A surface that mixes exposed hydrocarbon with charged groups poses a chemical problem: a binder must cover the greasy parts without stripping polar atoms of water and leaving them unpaired. Here that surface belongs to a DNA-binding response regulator from Pseudomonadota, and the binder is a nanobody. All structures and binding changes are computed predictions, not measurements.

Target: MKKIRLWIADDHAVVRNGLCKIANATPDLRVIGESQDGTETLKAIQRKDIDVLLLDLSMPAGGIDLIPLLLNERPGLRILVLSMHTEPQIAARTIKVGASGYITKDAEVVLLISAVREVAGGGHFLEPRLADALLFEHVGSNKPLLSSLTSREREILERFASAESLTSIAASLGCSAKTVSVHKSRLMRKLNIKSNAELFQYAMRHGLGRT

Starting nanobody: QVQLVESGGGSVQAGGSLRLSCAASGNIGSFYMAGWFRQAPGKEREGVAALVLKTGTTYYADSVKGRFTVSLDNAKNTVYLQMNSLKPEDTALYYCAAVEDSSDLYLEIFGGKWYWGQGTQVTVSA

Predicted complex (target, then binder):
Amino acid sequence: MKKIRLWIADDHAVVRNGLCKIANATPDLRVIGESQDGTETLKAIQRKDIDVLLLDLSMPAGGIDLIPLLLNERPGLRILVLSMHTEPQIAARTIKVGASGYITKDAEVVLLISAVREVAGGGHFLEPRLADALLFEHVGSNKPLLSSLTSREREILERFASAESLTSIAASLGCSAKTVSVHKSRLMRKLNIKSNAELFQYAMRHGLGRT
Amino acid sequence: QVQLVESGGGSVQAGGSLRLSCAASGNIGSFYMAGWFRQAPGKEREGVAALVLKTGTTYYADSVKGRFTVSLDNAKNTVYLQMNSLKPEDTALYYCAAVEDSSDLYLEIFGGKWYWGQGTQVTVSA
């Protein structure tokens, strides 16, 4: 079983210890390291094979502004923010700057594990009570969100637009055809696209296929 | 295709009441959230009141709390907005809207498919 490699960036030892215990009790999770400030975190993402970064917003040299810096250094990094802040607006701002998910520190362990798995799989996560508030405050939009695609989803879309089969894409990416199919389903939902023909037309209009 | 049809709009004097209805062509209970949004001339569309269909949890804009009530009638497949103590500032085009039930709420916020009614006008005179 391939384990999800977690990095914990938080300056509170009790939180880090608790997260390590949760991960050690969870068969598909593995903590590969910890950091206590933004400087250590920046070094870690450059040198370690991190699948998901669990990021506290309140540590030294941290905060929401650290997220763009991390993504500038590693654009495909998956960041799950773990925060004491319950305000929906903070969660929304955090996601807007590139976080893959946001969950509060008082969330149930089952929810945290689910969030880690979703983010590791290339998806996004928002704690349901925050999501409800944002759904109400956000006046729905039908605009496709190409910028919401992960690096993996973008690559699959580009290869699909170049007329590669799912099997060929899977071979190129070193994963199963089922895994490619799951990512493709997720990117189609993000773009509000329901058929292969519609997806191909979308990709062509946005210049994503090879000419 | 799901269609949402609003009714119950009209003109009323300040202090009056109106009840808006939103009838759905499909099973409204299959959505995650349904509710009411409004847009006054020259303003952005804003949420007024909404209901999470599976839990019954309700949300209200601060400007309408205590005056407006959102409710669901499952038997009639209809969402209602009871508007009491109406003020001229409540004058707007009111829309019924619903968002699909999905296992990934993040996607519903940023790219989910919302179903919108055509709107019903509410005008409150001083």

Numbering runs sequentially along each chain, not by an antibody scheme. Initially, the binder's Tyr32 (CDR1) and Tyr59 (CDR2) hydrogen-bond to target Asp132, while CDR3 lies against target Ile95, Ala131, Leu134 and Leu135.

## Candidate 1

Incorporating E108T and I109V is predicted to boost affinity greatly. In CDR3, Glu108 only grazes target Leu135, whereas threonine rests against it. Val109 keeps isoleucine's hydrophobic partners and adds target Leu126, though a backbone hydrogen bond to target His138 disappears. The pose shifts, bringing binder Val99 onto target Leu135. Compact, uncharged side chains probably suit this greasy patch, and both changes are kept.

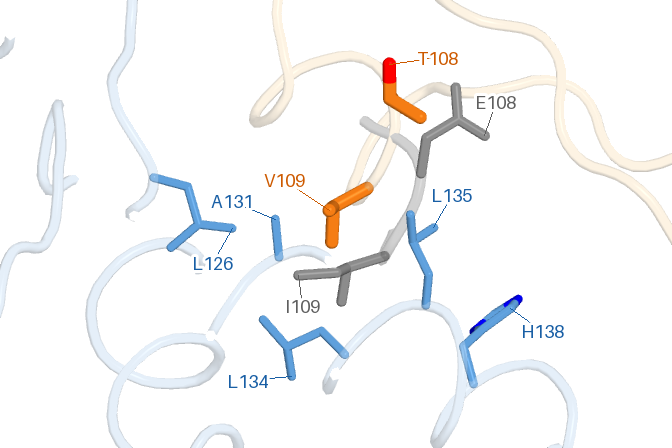
I109V and E108T beside target Leu126, Ala131, Leu134, Leu135 and His138, with old side chains gray, new ones orange and target residues blue. Dashes in these pictures mark polar contacts in a single prediction; a bond that most other predictions lack is treated as absent in the text.

## Candidate 2

The L105K/V109F variant is expected to be far less able to bind than the running best. No reliable pose emerges. Lysine puts charge where leucine met target Pro128 and Ala131, and phenylalanine may overfill valine's space. Neither is kept.

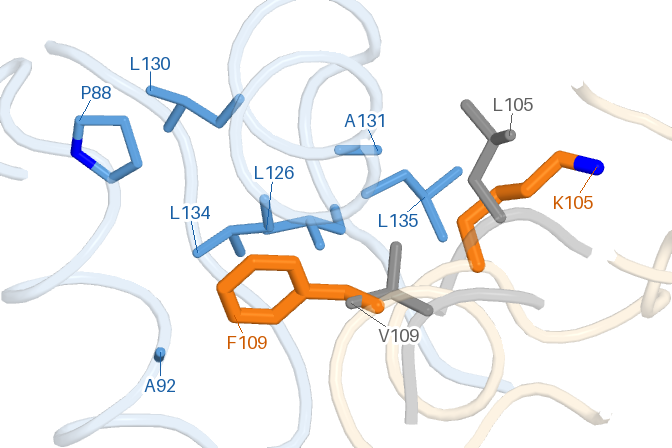
V109F and L105K laid onto the earlier pose, near target Leu126, Ala131, Leu134 and Leu135.

## Candidate 3

With V52I, D101P and Y106F, predicted affinity is about that of the running best, which stands. The pose shifts and Ile52 meets target Asp132 more fully, while binder position 101 still has no steady partner. Phe106 touches target Ile95 and His124 as tyrosine did, suggesting that the hydroxyl is dispensable.

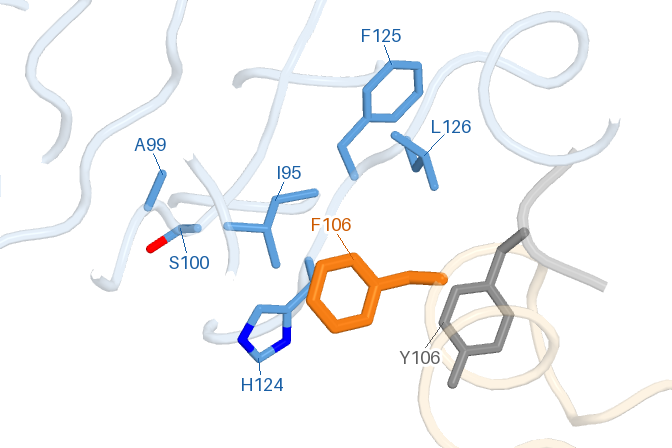
Y106F beside target Ile95, His124, Phe125 and Leu126.

## Candidate 4

Introducing Y59F, L105R and F110H is predicted to reduce affinity sharply. Phe59 cannot hydrogen-bond to target Asp132, Arg105 loses target Pro128, and His110 only brushes target Ile95, where phenylalanine covered both it and Ala92. Added polarity against nonpolar surface is one plausible cause, and all three changes are dropped.

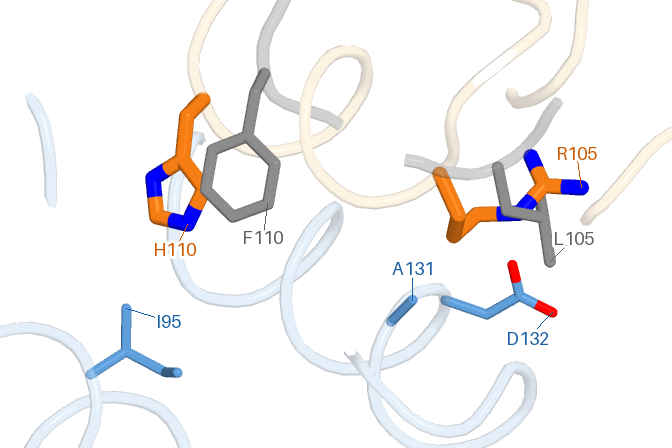
F110H and L105R near target Ile95, Ala131 and Asp132, with the old binder laid onto the new pose.

## Candidate 5

The Y106F/G111N variant is expected to bind better. In a shifted pose, Phe106 adds target Leu126 to its contacts. Where glycine had no steady partner, Asn111 hydrogen-bonds to target Ser148 and Asn192 and to the backbone of target Leu145 and Lys190. This polar network may explain the gain, although neither change is tested alone. Both carry forward.

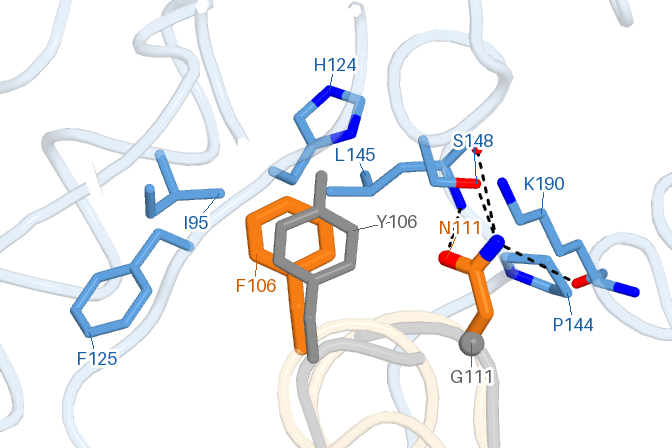
Y106F and G111N near target Ile95, His124, Leu145, Ser148 and Lys190, with the old binder laid onto the new pose.

## Candidate 6

With V52K, L107P and K113H, computed affinity falls below the running best. Lys52 forms a salt bridge with target Asp132, and His113 removes a like-charge pairing with target Lys194, but Pro107 loses leucine's contact with target Lys190. Desolvating lysine or constraining CDR3 may outweigh the electrostatic benefits. The changes are discarded.

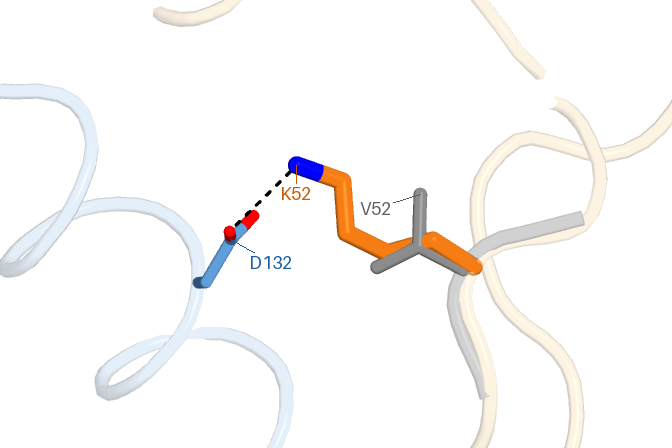
V52K beside target Asp132, with the old binder laid onto the new pose.

## Candidate 7

Incorporating V52N and G112Y is predicted to reduce affinity. Asn52 gains a hydrogen bond to target Asp132, Tyr112 loses glycine's faint contact with target Asn192, and the pose shifts. These contacts do not clearly explain the decline, and neither change is kept.

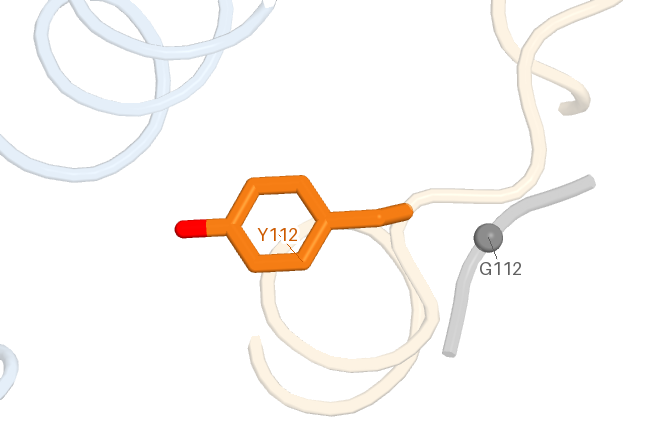
G112Y with the old binder laid onto the new pose and no target residue close enough to draw.

## Candidate 8

Together, Y59P, D104N and L105P are expected to leave the nanobody better able to bind. Asn104 removes a negative charge near target Glu118 and hydrogen-bonds to the backbone of target His124. Pro59 keeps target Phe136 but gives up the bond to Asp132, and Pro105 touches the target more lightly than leucine. Elsewhere, binder Phe106 gains target Phe125. Charge relief and stiffer loops may both contribute, and all three changes are adopted.

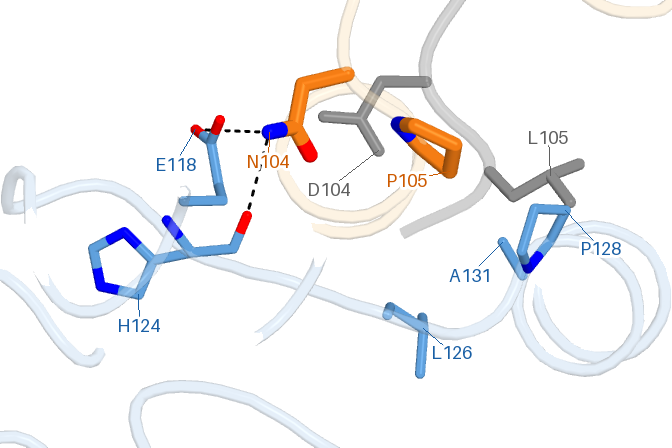
L105P and D104N beside target Glu118, His124, Leu126, Pro128 and Ala131.

## Candidate 9

With V52M and F106N, modelled affinity drops far below the running best. Met52 reaches target Phe136, but Asn106 abandons target Ile95 and His124 while bonding to the backbone of Leu126. The shifted pose also separates binder Phe37 from target Val139. New hydrogen bonds apparently cannot repay the lost aromatic packing, and the pair is dropped.

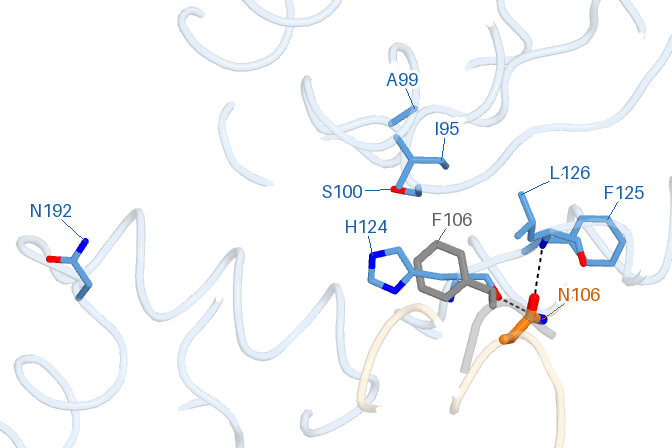
F106N beside target Ile95, His124, Phe125 and Leu126.

## Candidate 10

Introducing N104S and F110Y is predicted to boost affinity. Ser104 loses the hydrogen bond to target His124, and Tyr110 keeps target Ile95 but not Leu145. The contacts therefore leave the gain unexplained. Both changes join the running best.

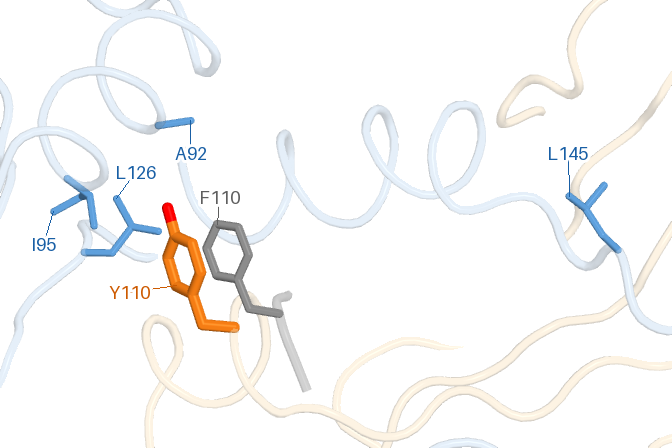
F110Y beside target Ala92, Ile95, Leu126 and Leu145.

## Candidate 11

The V52N/V109Q/K113N variant is expected to be far less able to bind, and it cannot be placed reliably. Binder Val52 lay against target Asp132, and Lys113 had no steady partner. Val109 nestled among target Leu126, Ala131, Leu134 and Leu135, probably a poor setting for a polar amide. None of the changes is kept.

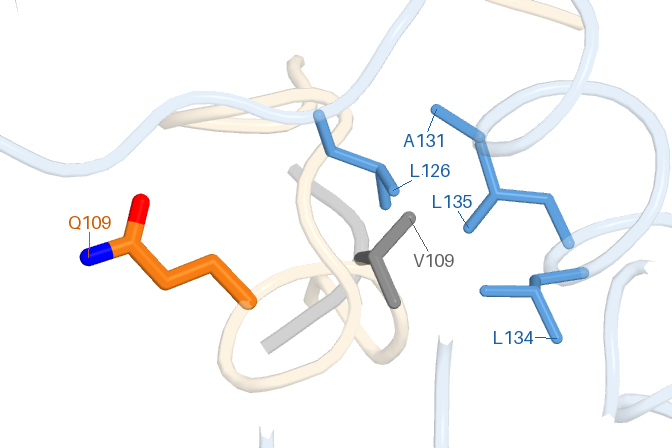
V109Q laid onto the earlier pose, among target Leu126, Ala131, Leu134 and Leu135.

## Candidate 12

With V52I, F106D and T108W, predicted affinity is greatly diminished, and the running best stands. No dependable pose remains to inspect. Ile52 is a conservative replacement, but Asp106 puts charge where a ring covered target Ile95 and Phe125, and Trp108 may crowd target Leu135.

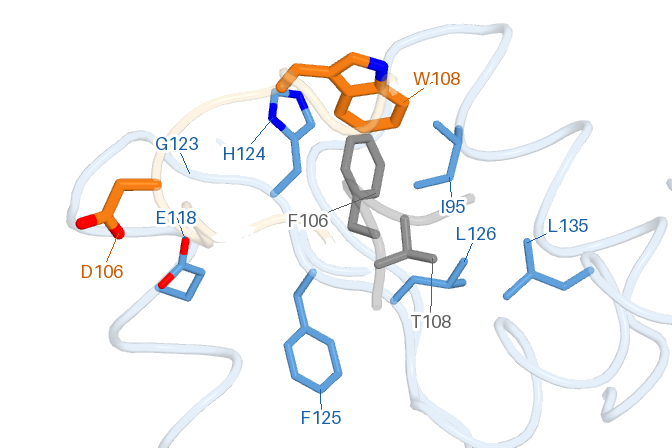
F106D and T108W laid onto the earlier pose, near target Ile95, His124, Phe125, Leu126 and Leu135.

## Candidate 13

Incorporating Y32I and P105L is predicted to reduce affinity sharply. Ile32 loses tyrosine's hydrogen bond to target Asp132 and scarcely reaches Leu135. Leu105 adds target Ala131, but the pose shifts and binder Phe106 leaves target Phe125. The losses probably outweigh that added contact, and both changes are discarded.

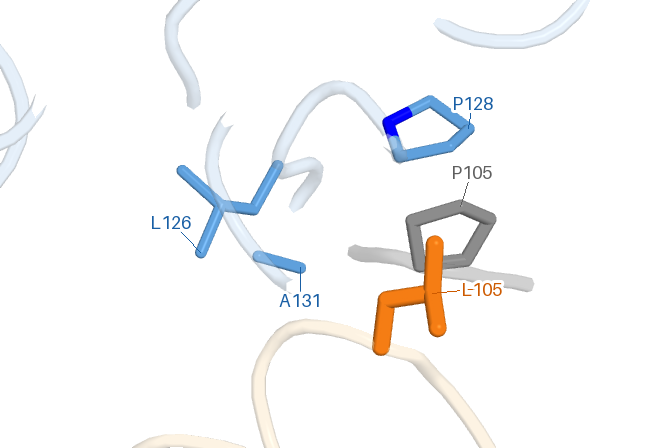
P105L beside target Leu126, Pro128 and Ala131.

## Candidate 14

The Y32N/V109I variant is expected to bind far more weakly, and its pose is uncertain. Asn32 is probably too short to span target Asp132 and Leu135 as tyrosine did. Ile109 was accommodated in the starting design, so suspicion falls more on Y32N, without proof. Neither is kept.

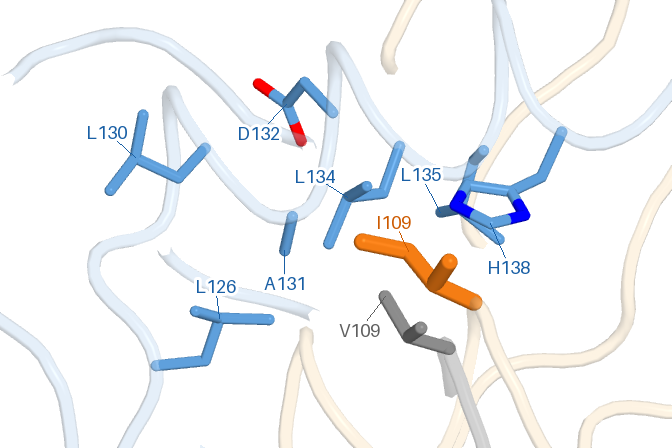
V109I laid onto the earlier pose, near target Leu126, Ala131, Leu134 and Leu135.

## Candidate 15

With V52I and T108L, computed affinity is lower than in the running best. Both larger residues keep their partners, target Asp132 and Leu135 respectively, but the pose shifts and binder Met33 loses target Asp132. Extra bulk may disturb the fit, and the pair is dropped.

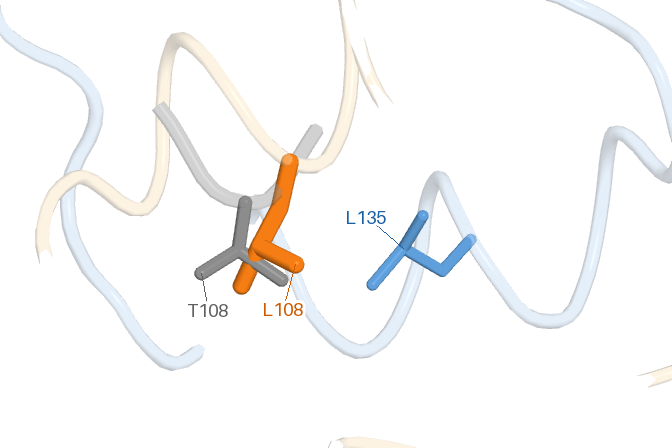
T108L beside target Leu135.

## Candidate 16

Introducing A34M, P59Y and Y110F is predicted to reduce affinity. Met34, like alanine, makes no steady contact, and Phe110 stays on target Ile95. Tyr59 restores its hydrogen bond to target Asp132, while binder Val52 loses that residue as the pose shifts. The contacts single out no cause, and the changes are discarded.

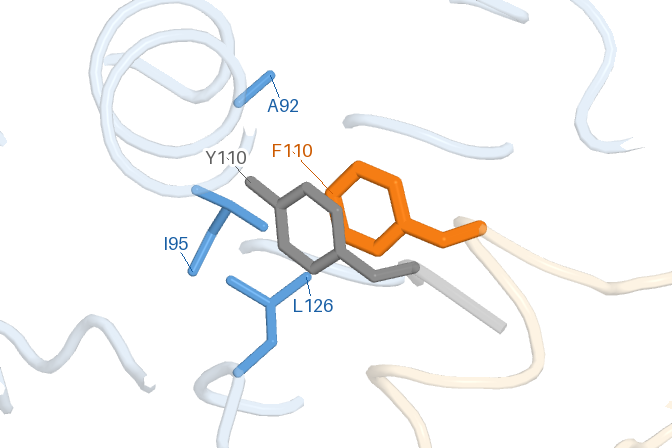
Y110F beside target Ala92, Ile95 and Leu126.

## What the target asks of a binder

Candidate 10 is the overall best, with a confidently modelled interface and far better predicted binding than the start. It carries Y59P, D104S, L105P, Y106F, E108T, I109V, F110Y and G111N.

Final nanobody: QVQLVESGGGSVQAGGSLRLSCAASGNIGSFYMAGWFRQAPGKEREGVAALVLKTGTTPYADSVKGRFTVSLDNAKNTVYLQMNSLKPEDTALYYCAAVEDSSSPFLTVYNGKWYWGQGTQVTVSA

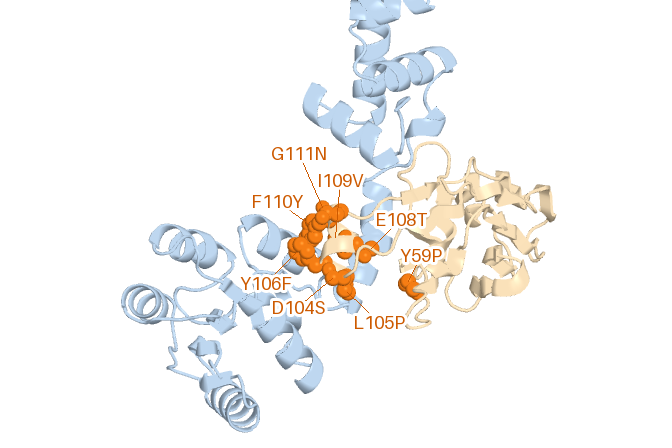
The final complex, with the target pale blue, the binder pale orange and side chains that differ from the start as orange spheres.

The predictions favor a closely fitted, mostly hydrophobic interface. In CDR3, compact Thr108 and Val109 cover target Leu135, with valine also reaching Leu126, Ala131 and Leu134. Aromatic rings at binder positions 106 and 110 cover target Ile95, and the first extends across target His124 to Leu126. Binder Tyr32 supplies both packing and a hydrogen bond to target Asp132. Binder Ala50 and Pro59 meet target Phe136, while binder Phe37, Trp114 and Trp116 meet target Val139.

Neutral residues at binder position 104 and asparagine at 111 accompany predicted gains, though neither position is among the final interface's main contacts. Because changes come in groups, all such preferences are inferences. The predictions argue against losing binder Tyr32, placing amides or charges at 106 or 109, and adding bulk at 108 or 109. They also give no reason to chase extra polar bonds to target Asp132, since every candidate that adds one is predicted to bind less well.